# Designing a minibinder against a FIST domain-containing protein

The target is a FIST domain-containing protein from Halobacteria.

Target sequence: MDSARTQFLAGDRPDDVLLFIAESAVSDLGTLAQHGEQVERGVVLILEAERGRSAFEGATGVDPMTLASSAMNSEGDLDLDAFEGECPEADANGEDSADEADDAATEEHAPRFVFGFAEERNEEAGGIYAEGDVIHAYAVCECGTAYSDRWVAGE

Starting binder sequence: PSEEEHNAATMFRFFNKLLGPSEEEYERIKRYLEEGLRRGVPPKEIFKRLKEMYLEIKRRRGQ

Backbone model:
């Protein structure tokens, strides 16, 4: 049996959403973990969309639609397996980071919150939207920057 | 369609999925999106208004 997260990423749960909440962002990760999958960096929840909206806002104080509208024009890279990301502000601030080539800057720019949404295939839109369902990921970085990524489900 | 117009359509689908509007609410929001695009309302204004309608409906439901 594939996990709910695997099914979501494959496009097999079009009415669900994905939530990621970093352990750094909550004081009671254990309560959230009872309802989801604990991963190295935090907790992943796959919930029906209306419940996911309420749960995300309840846990983070962030409305997912407000997040999406802020993040949509600020593209980065997001990974919904390890919840690692490349925040668009990381390069802007890292002109001198070559002196210490370690992961400290990466931790400052790790995803704090992620909200995932599946958009059904839309041949009229063209591009990747005609190729299959599209997974949208909207993140708040530990630095506070909102950013987004998207890809065809199952890739 | 332009990227900005597609983003407005994506926001409408996001809105519809997250809120589960009633048939009456859905048709009202759909008409606003379609009329705005037809009249050439800038997509950023469409985004802002869709977000406002979302928040208003959410408030009325106590969510």
């Amino acid at each position: 049996m594939d996990s709910a997260r695997t099914q979501f990423l494959a496009g097999d749960r079009p009415d669900d959403v994905l939530l990621f909440i970093a352990e750094s962002a909550v004081s009671d990760l254990g309560t959230l973990a009872q309802h989801g999958e604990q991963v190295e960096r935090g907790v992943v929840l796959i919930l029906e969309a209306e419940r996911g909206r309420s749960a995300f806002e309840g846990a983070t104080g962030v409305d997912p639609m407000t997040l999406a509208s802020s993040a949509m024009n600020s593209e980065g890279d997001l990974d919904l397996d390890a919840f690692e990301g490349e925040c668009p502000e990381a390069d802007a601030n890292g002109e001198d980071s070559a002196d210490e080539a370690d992961d400290a800057a990466t931790e400052e720019h790790a995803p704090r919150f992620v909200f995932g949404f599946a958009e059904e295939r839309n041949e009229e839109a063209g591009g990747i939207y005609a190729e299959g369902d599209v997974i949208h990921a909207y993140a708040v970085c530990e630095c506070g920057t909102a950013y987004s990524d998207r890809w065809v489900a199952g890739e | 369609p332009s990227e900005e117009e597609h983003n407005a359509a994506t926001m409408f689908r996001f809105f519809n999925k997250l809120l589960g509007p009633s048939e009456e609410e859905y048709e009202r929001i759909k008409r606003y999106l379609e009329e705005g695009l037809r009249r050439g309302v800038p997509p950023k204004e469409i985004f802002k208004r869709l977000k406002e309608m979302y928040l208003e409906i959410k408030r009325r439901r106590g969510q």

Every structure and outcome here is a computed view of the interface, with nothing measured in a laboratory.

## Design 1: M11Q and F14Y

Rate M11Q with F14Y, both in the binder's first helix: does the pair help, hurt or leave predicted binding alone?

Prediction: Neutral. The parent sequence, meaning the best design so far, remains the starting one.

Binder M11 lies against target M65, A68, S69 and M72, of which glutamine keeps only M72. Tyrosine at 14 retains phenylalanine's contacts and adds a hydrogen bond to the backbone of target P64. Loss and gain may cancel, or both may be unimportant.

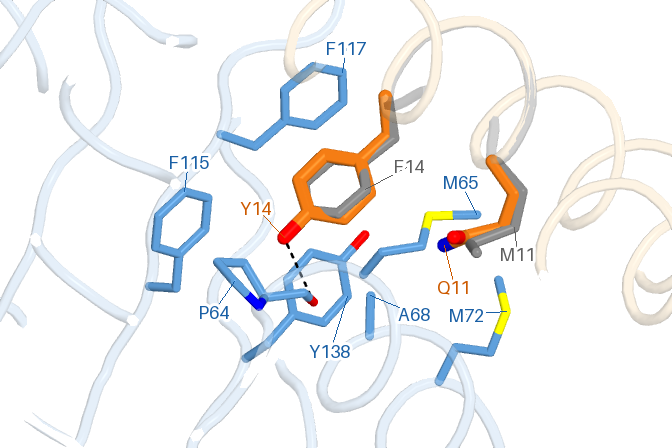
M11Q and F14Y, with old side chains gray, new ones orange and target residues, including P64, M65 and M72, blue. Only one of the repeated predictions is pictured each time, with dashes for its possible hydrogen bonds; the text goes by what most predictions agree on, which may be fewer bonds.

## Design 2: E3R

True or false: relative to the parent sequence, E3R is predicted to favor binding.

Prediction: False; modelled binding is about the same, and E3 stays.

Near the start of helix 1, glutamate forms a salt bridge with target R150 but sits beside the negative target E75. Arginine reverses the arrangement, pairing with E75 while facing the positive R150, and also hydrogen bonds to the target's M72 backbone. Either charge seems to bring both attraction and repulsion.

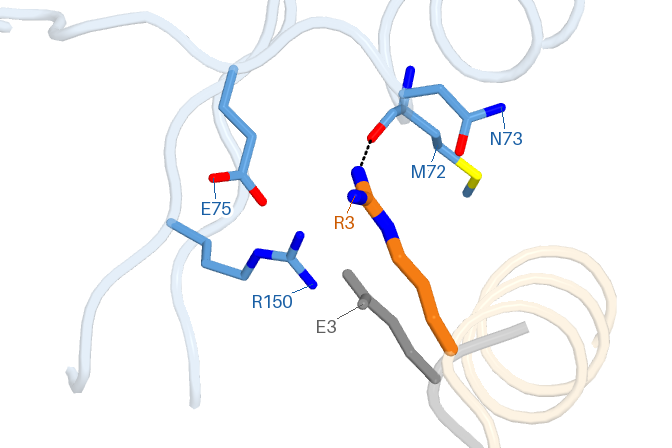
E3R with target M72, N73, E75 and R150.

## Design 3: F14L

Should we prioritize F14L when choosing which binders to make?

Prediction: Yes; expected binding rises, and F14L enters the parent sequence.

Phenylalanine contacts target P64, M65, A68, F115, F117 and Y138, whereas leucine reaches only M65 and F117. Elsewhere, however, binder N7 gains a hydrogen bond to target N73, binder T10 meets target M72, and binder L18 meets target P64. The smaller hydrophobic side chain may let the whole helix settle better.

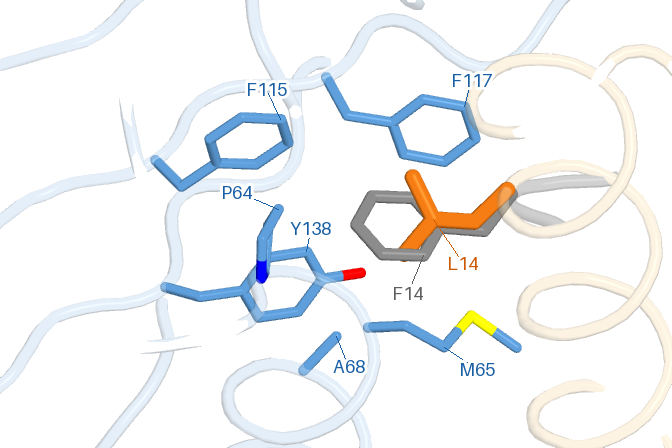
F14L among target P64, M65, A68, F115, F117 and Y138.

## Design 4: R13I and L14V

How would you rate R13I with L14V: helpful, harmful or neutral?

Prediction: Harmful, by a wide margin. Neither mutation is kept.

In the parent sequence, R13 forms a salt bridge with target E119 and touches target N122, while L14 rests on target M65 and F117. The variant cannot be placed reliably, so its contacts are unknown. Isoleucine removes the charge, valine shortens the hydrophobic reach, and both branch near the backbone, which suits helices less well. Any of these could contribute.

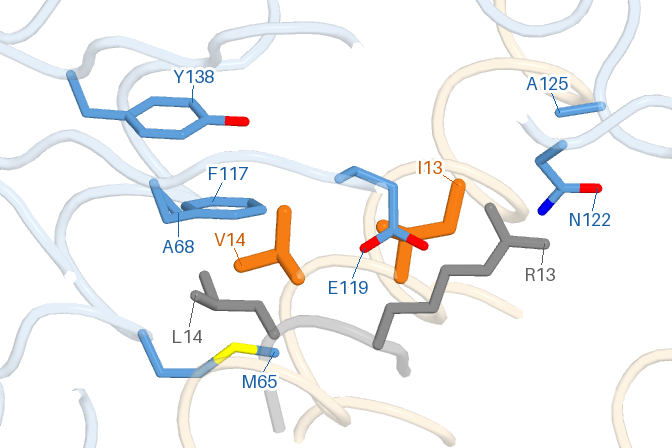
R13I and L14V with target residues including M65, F117, E119 and N122.

## Design 5: L14F and L19F

True or false: L14F together with L19F would favor binding in the model.

Prediction: False; the pair is expected to disfavor binding, and both leucines stay.

Phenylalanine at 14 regains target P64, A68, F115 and Y138 but loses M65. Binder L18 gives up target P64 and M65 while gaining A49. In the loop, either residue at 19 leans on target R53. The decline fits the earlier preference for leucine at 14, though L19F may share responsibility.

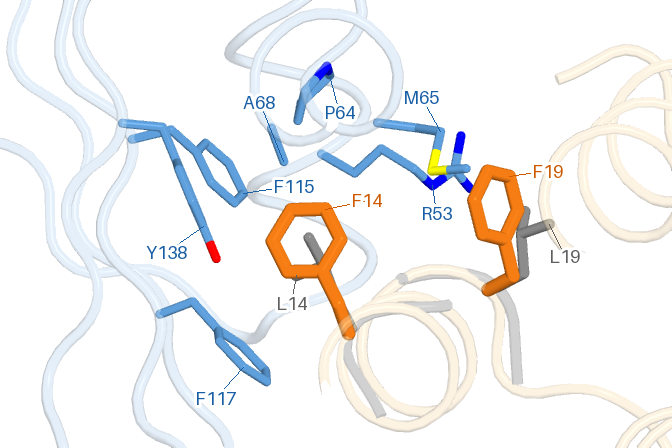
L14F and L19F with target residues including R53, P64, M65 and F117.

## Design 6: N7F

Does N7F deserve priority among the binders to make?

Prediction: Not particularly; computed binding is essentially unchanged, so N7 remains.

This helix 1 asparagine touches target M72 and hydrogen bonds to target N73. Phenylalanine keeps M72 and reaches target R150, but cannot form that bond, and binder T10 loses its own contact with M72. The added surface may simply offset these losses.

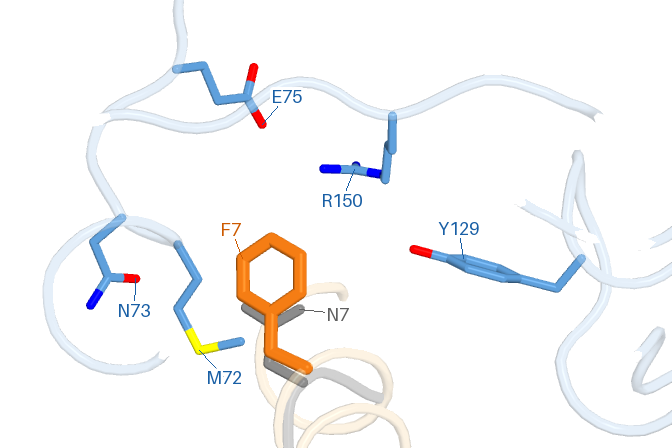
N7F with target M72, N73, E75, Y129 and R150.

## Design 7: N7S

Rate N7S: does it help, hurt or make no difference?

Prediction: No real difference, and the parent sequence stands.

Serine only grazes target M72 and lacks the hydrogen bond to target N73. Since both a larger and a smaller residue give up that bond without evident cost, it probably contributes little.

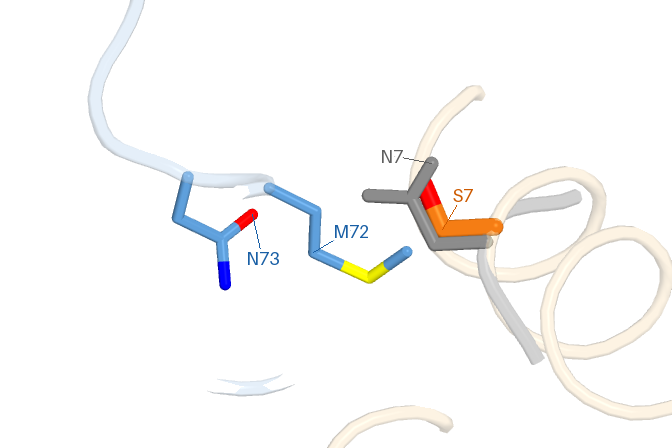
N7S beside target M72 and N73.

## Design 8: G20P

True or false: compared with the parent sequence, G20P is expected to favor binding.

Prediction: True, and the predicted gain is large. G20P is carried forward.

In the loop after helix 1, glycine makes no consistent contact with the target, while proline rests against target E50. Binder H6 also gains a hydrogen bond to target E119, and binder K51 meets target T66, although binder R13 and L19 lose contact with target N122 and R53, respectively. Glycine is flexible and proline restricts the backbone, so a loop held in a suitable shape may matter as much as the new contact.

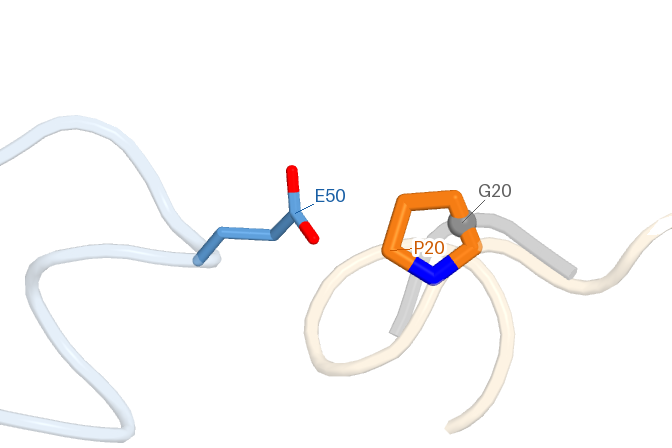
G20P beside target E50.

## Design 9: L18D and Y54M

Would you prioritize a binder carrying L18D and Y54M?

Prediction: No; expected binding falls sharply, and the pair is set aside.

On helix 1, L18 nestles against target R53, P64, M65 and F115. On helix 3, Y54 lies along target R53, D63 and M65, hydrogen bonding to D63. No dependable arrangement emerges for the variant. Aspartate would put a charge into a largely hydrophobic patch, and methionine lacks tyrosine's ring and hydroxyl. Either could be costly, and this design cannot separate them.

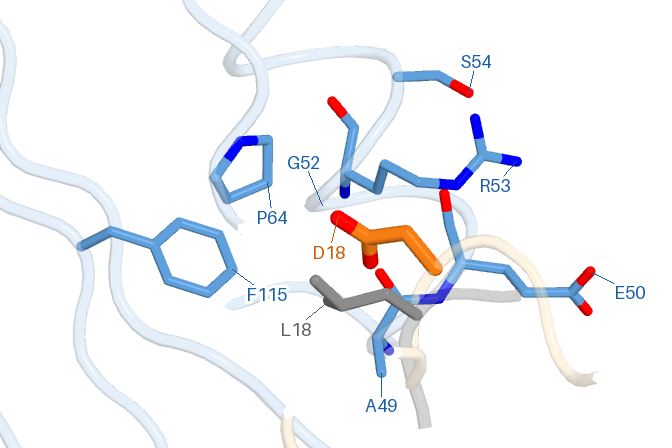
L18D, with the variant laid onto the earlier design's pose, near target residues including R53, P64 and F115.

## Design 10: K51L

Is K51L helpful, harmful or neutral for modelled binding?

Prediction: Helpful. K51L joins the parent sequence.

Lysine at this helix 3 position contacts target T66. Leucine keeps that contact and adds target M65, which binder L14, L18 and Y54 also touch. It plausibly extends the hydrophobic cover around this methionine while removing a charge from its edge.

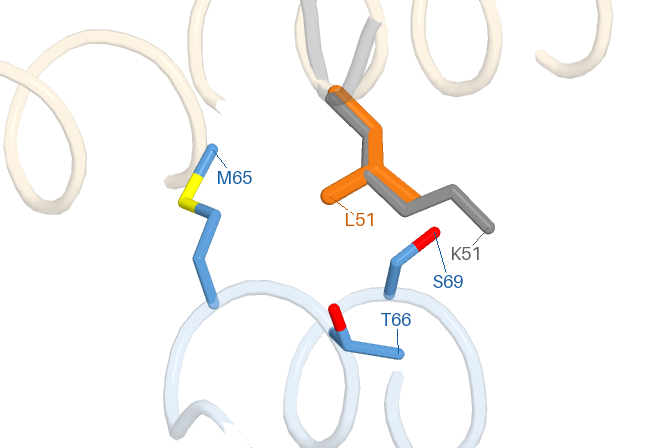
K51L with target M65, T66 and S69.

## Design 11: H6I

True or false: H6I improves predicted binding over the parent sequence.

Prediction: False; the two come out about level, and H6 stays.

Early in helix 1, histidine hydrogen bonds to target E119 and sits against target Y129. Isoleucine loses the bond, keeps Y129 and adds target A125. Nonpolar contact may make up for the polar one.

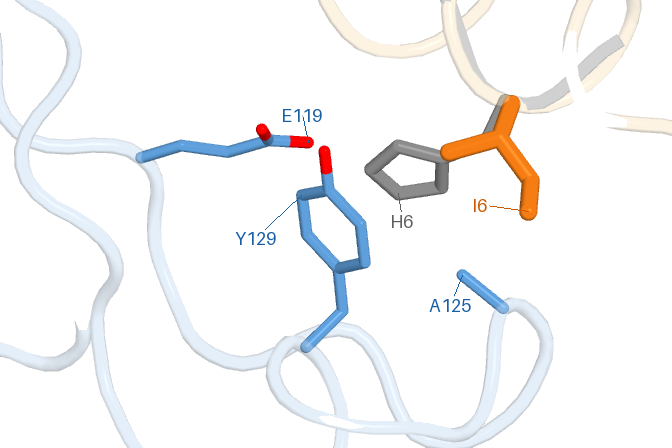
H6I with target E119, A125 and Y129.

## Design 12: H6R

Should H6R move up the list of binders to make?

Prediction: There is no particular reason; expected binding holds steady, and the mutation is not adopted.

Arginine could in principle pair with target E119, but no such salt bridge appears. Like isoleucine, it gives up histidine's hydrogen bond and lies against target A125 and Y129. A nearby opposite charge does not guarantee a pairing.

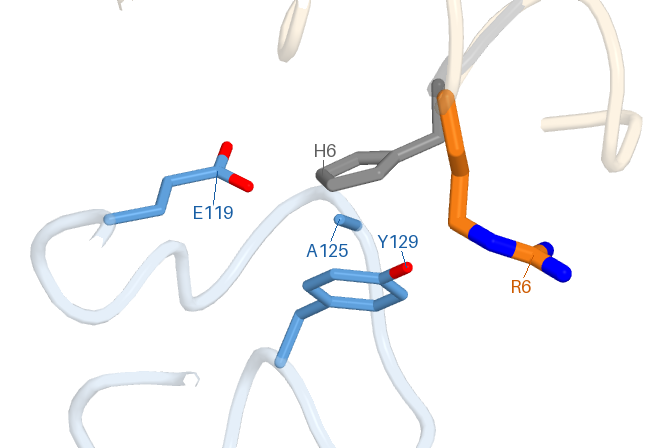
H6R with target E119, A125 and Y129.

## Design 13: K17Q

What is your rating for K17Q: helps, hurts or neutral?

Prediction: Neutral, so K17 is retained.

Late in helix 1, lysine hydrogen bonds to the backbone of target P14 and touches target F117. Glutamine preserves the bond but loses F117. Nearby contacts shuffle, with binder M11 and L14 leaving target M65 as binder L19 reaches it. An uncharged hydrogen bond donor appears adequate here.

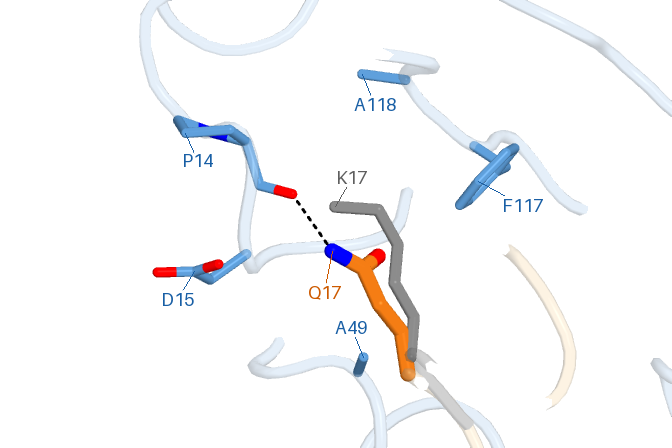
K17Q with target P14, D15, A49, F117 and A118.

## Design 14: H6V

True or false: H6V would strengthen computed binding.

Prediction: False; it has little effect, and the parent sequence keeps histidine.

Valine exchanges the hydrogen bond to target E119 for contact with target A125, while still touching target Y129. Even a short nonpolar side chain seems able to reach this surface.

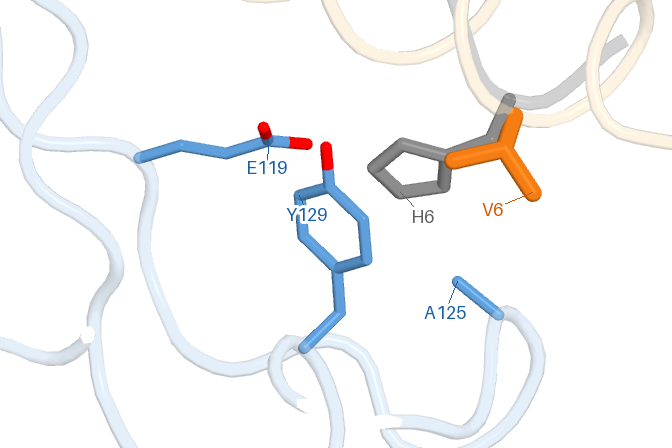
H6V with target E119, A125 and Y129.

## Design 15: E3D

Is E3D a mutation to prioritize?

Prediction: Not especially; modelled binding is much the same, and E3 remains.

The shorter aspartate keeps the salt bridge to target R150 and no longer sits close to target E75. That looks like a cleaner arrangement of charges, so the contacts do not explain the absence of a gain. Together with E3R, it suggests that position 3 has little influence.

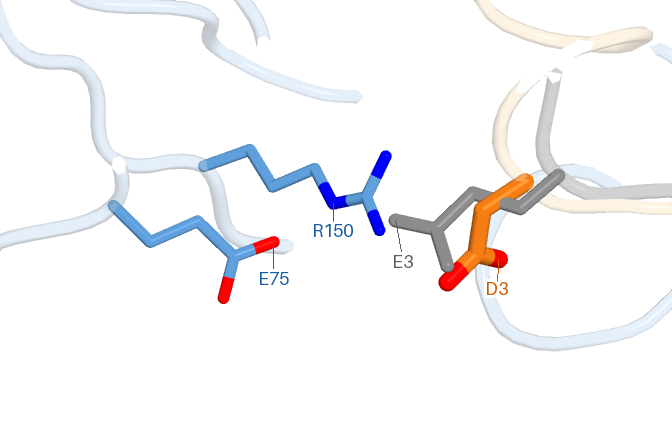
E3D with target E75 and R150.

## Design 16: H6L

Rate H6L against the parent sequence: better, worse or level?

Prediction: Level, and it is not carried forward.

Leucine meets target A125 and Y129 without histidine's bond to target E119, and binder T10 regains target M72. Every replacement tried at 6 makes the same trade with the same result, which points to a tolerant position.

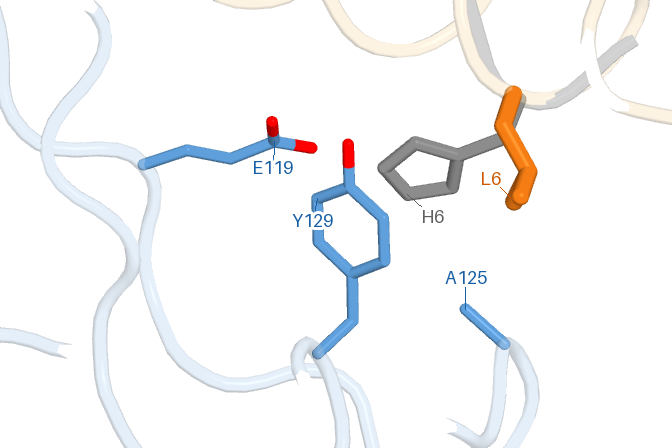
H6L with target E119, A125 and Y129.

## Design 17: A9Y and F47I

True or false: combining A9Y and F47I is predicted to favor binding.

Prediction: True. Both mutations enter the parent sequence.

On helix 1, alanine at 9 has no lasting target contact, and tyrosine only brushes target E119 and N122. On helix 3, isoleucine at 47 touches target M72, as phenylalanine does. Binder H6 also gains packing against target E119. These small changes do not clearly explain the improvement, and neither mutation can be credited alone.

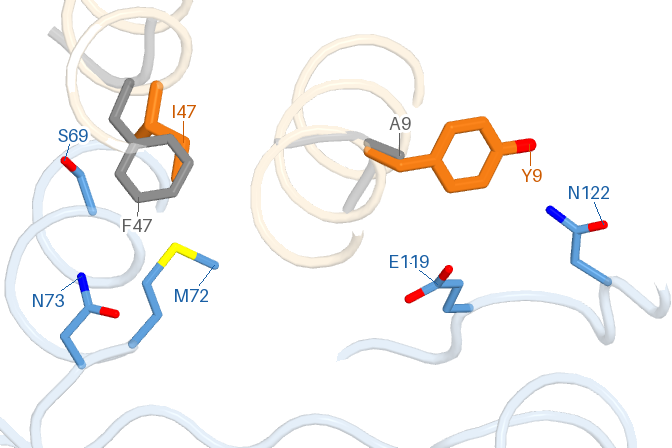
A9Y and F47I with target S69, M72, N73, E119 and N122.

## Design 18: K58R

When choosing binders to make, should we put K58R first?

Prediction: Nothing argues for it; expected binding is about equal, and K58 stays.

From helix 3, both lysine and arginine form salt bridges with target E57 and D63 while sitting near the positive target R53. The charge and its partners are preserved, which probably explains the tie.

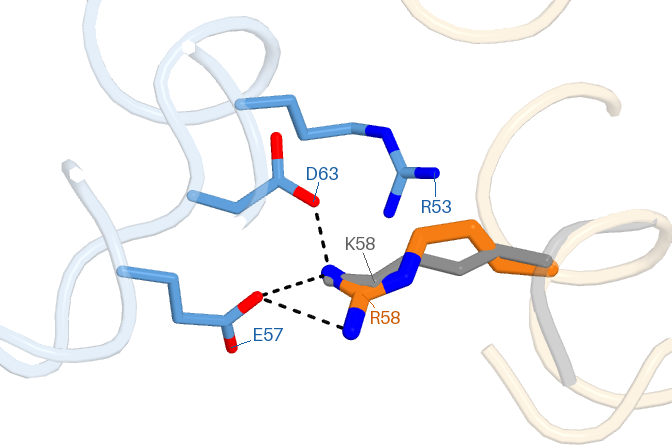
K58R with target R53, E57 and D63.

## What does this target want from a binder?

The best design overall carries A9Y, F14L, G20P, F47I and K51L. Its interface is confidently modelled, and its predicted binding is far better than that of the starting design.

Final binder sequence: PSEEEHNAYTMFRLFNKLLPPSEEEYERIKRYLEEGLRRGVPPKEIIKRLLEMYLEIKRRRGQ

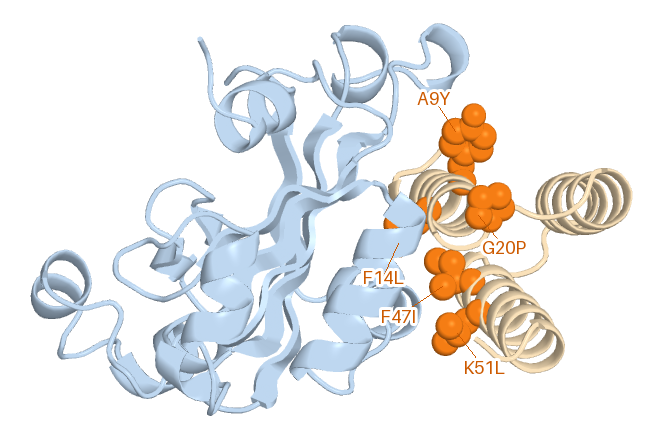
The whole final complex, with the target pale blue, the binder pale orange and side chains that differ from the start as orange spheres.

The predictions favor hydrophobic cover over target M65 and its surroundings, including P64, M72, F115 and F117. Binder M11, L14, F15 and L18 supply it from helix 1, and I47, L51 and Y54 from helix 3. Leucine is preferred to phenylalanine at 14 and to lysine at 51. Proline at loop position 20, against target E50, gives the largest gain from a single mutation. Y9 and I47 are supported only as a pair.

Around this center, the favored design places polar partners: binder T10 bonds to target E119, binder Y54 to target D63, and binder R13 pairs with target E120. Lysine or glutamine at 17 serves the target's P14 backbone, and lysine or arginine at 58 suits target E57 and D63. Binder positions 3, 6 and 7 accept every substitution tried, without benefit.

The predictions argue most strongly against R13I with L14V and L18D with Y54M, and also against L14F with L19F. Because those mutations come in pairs, the cautious course is to keep binder R13, L14, L18, L19 and Y54, and to avoid placing charge in the hydrophobic center.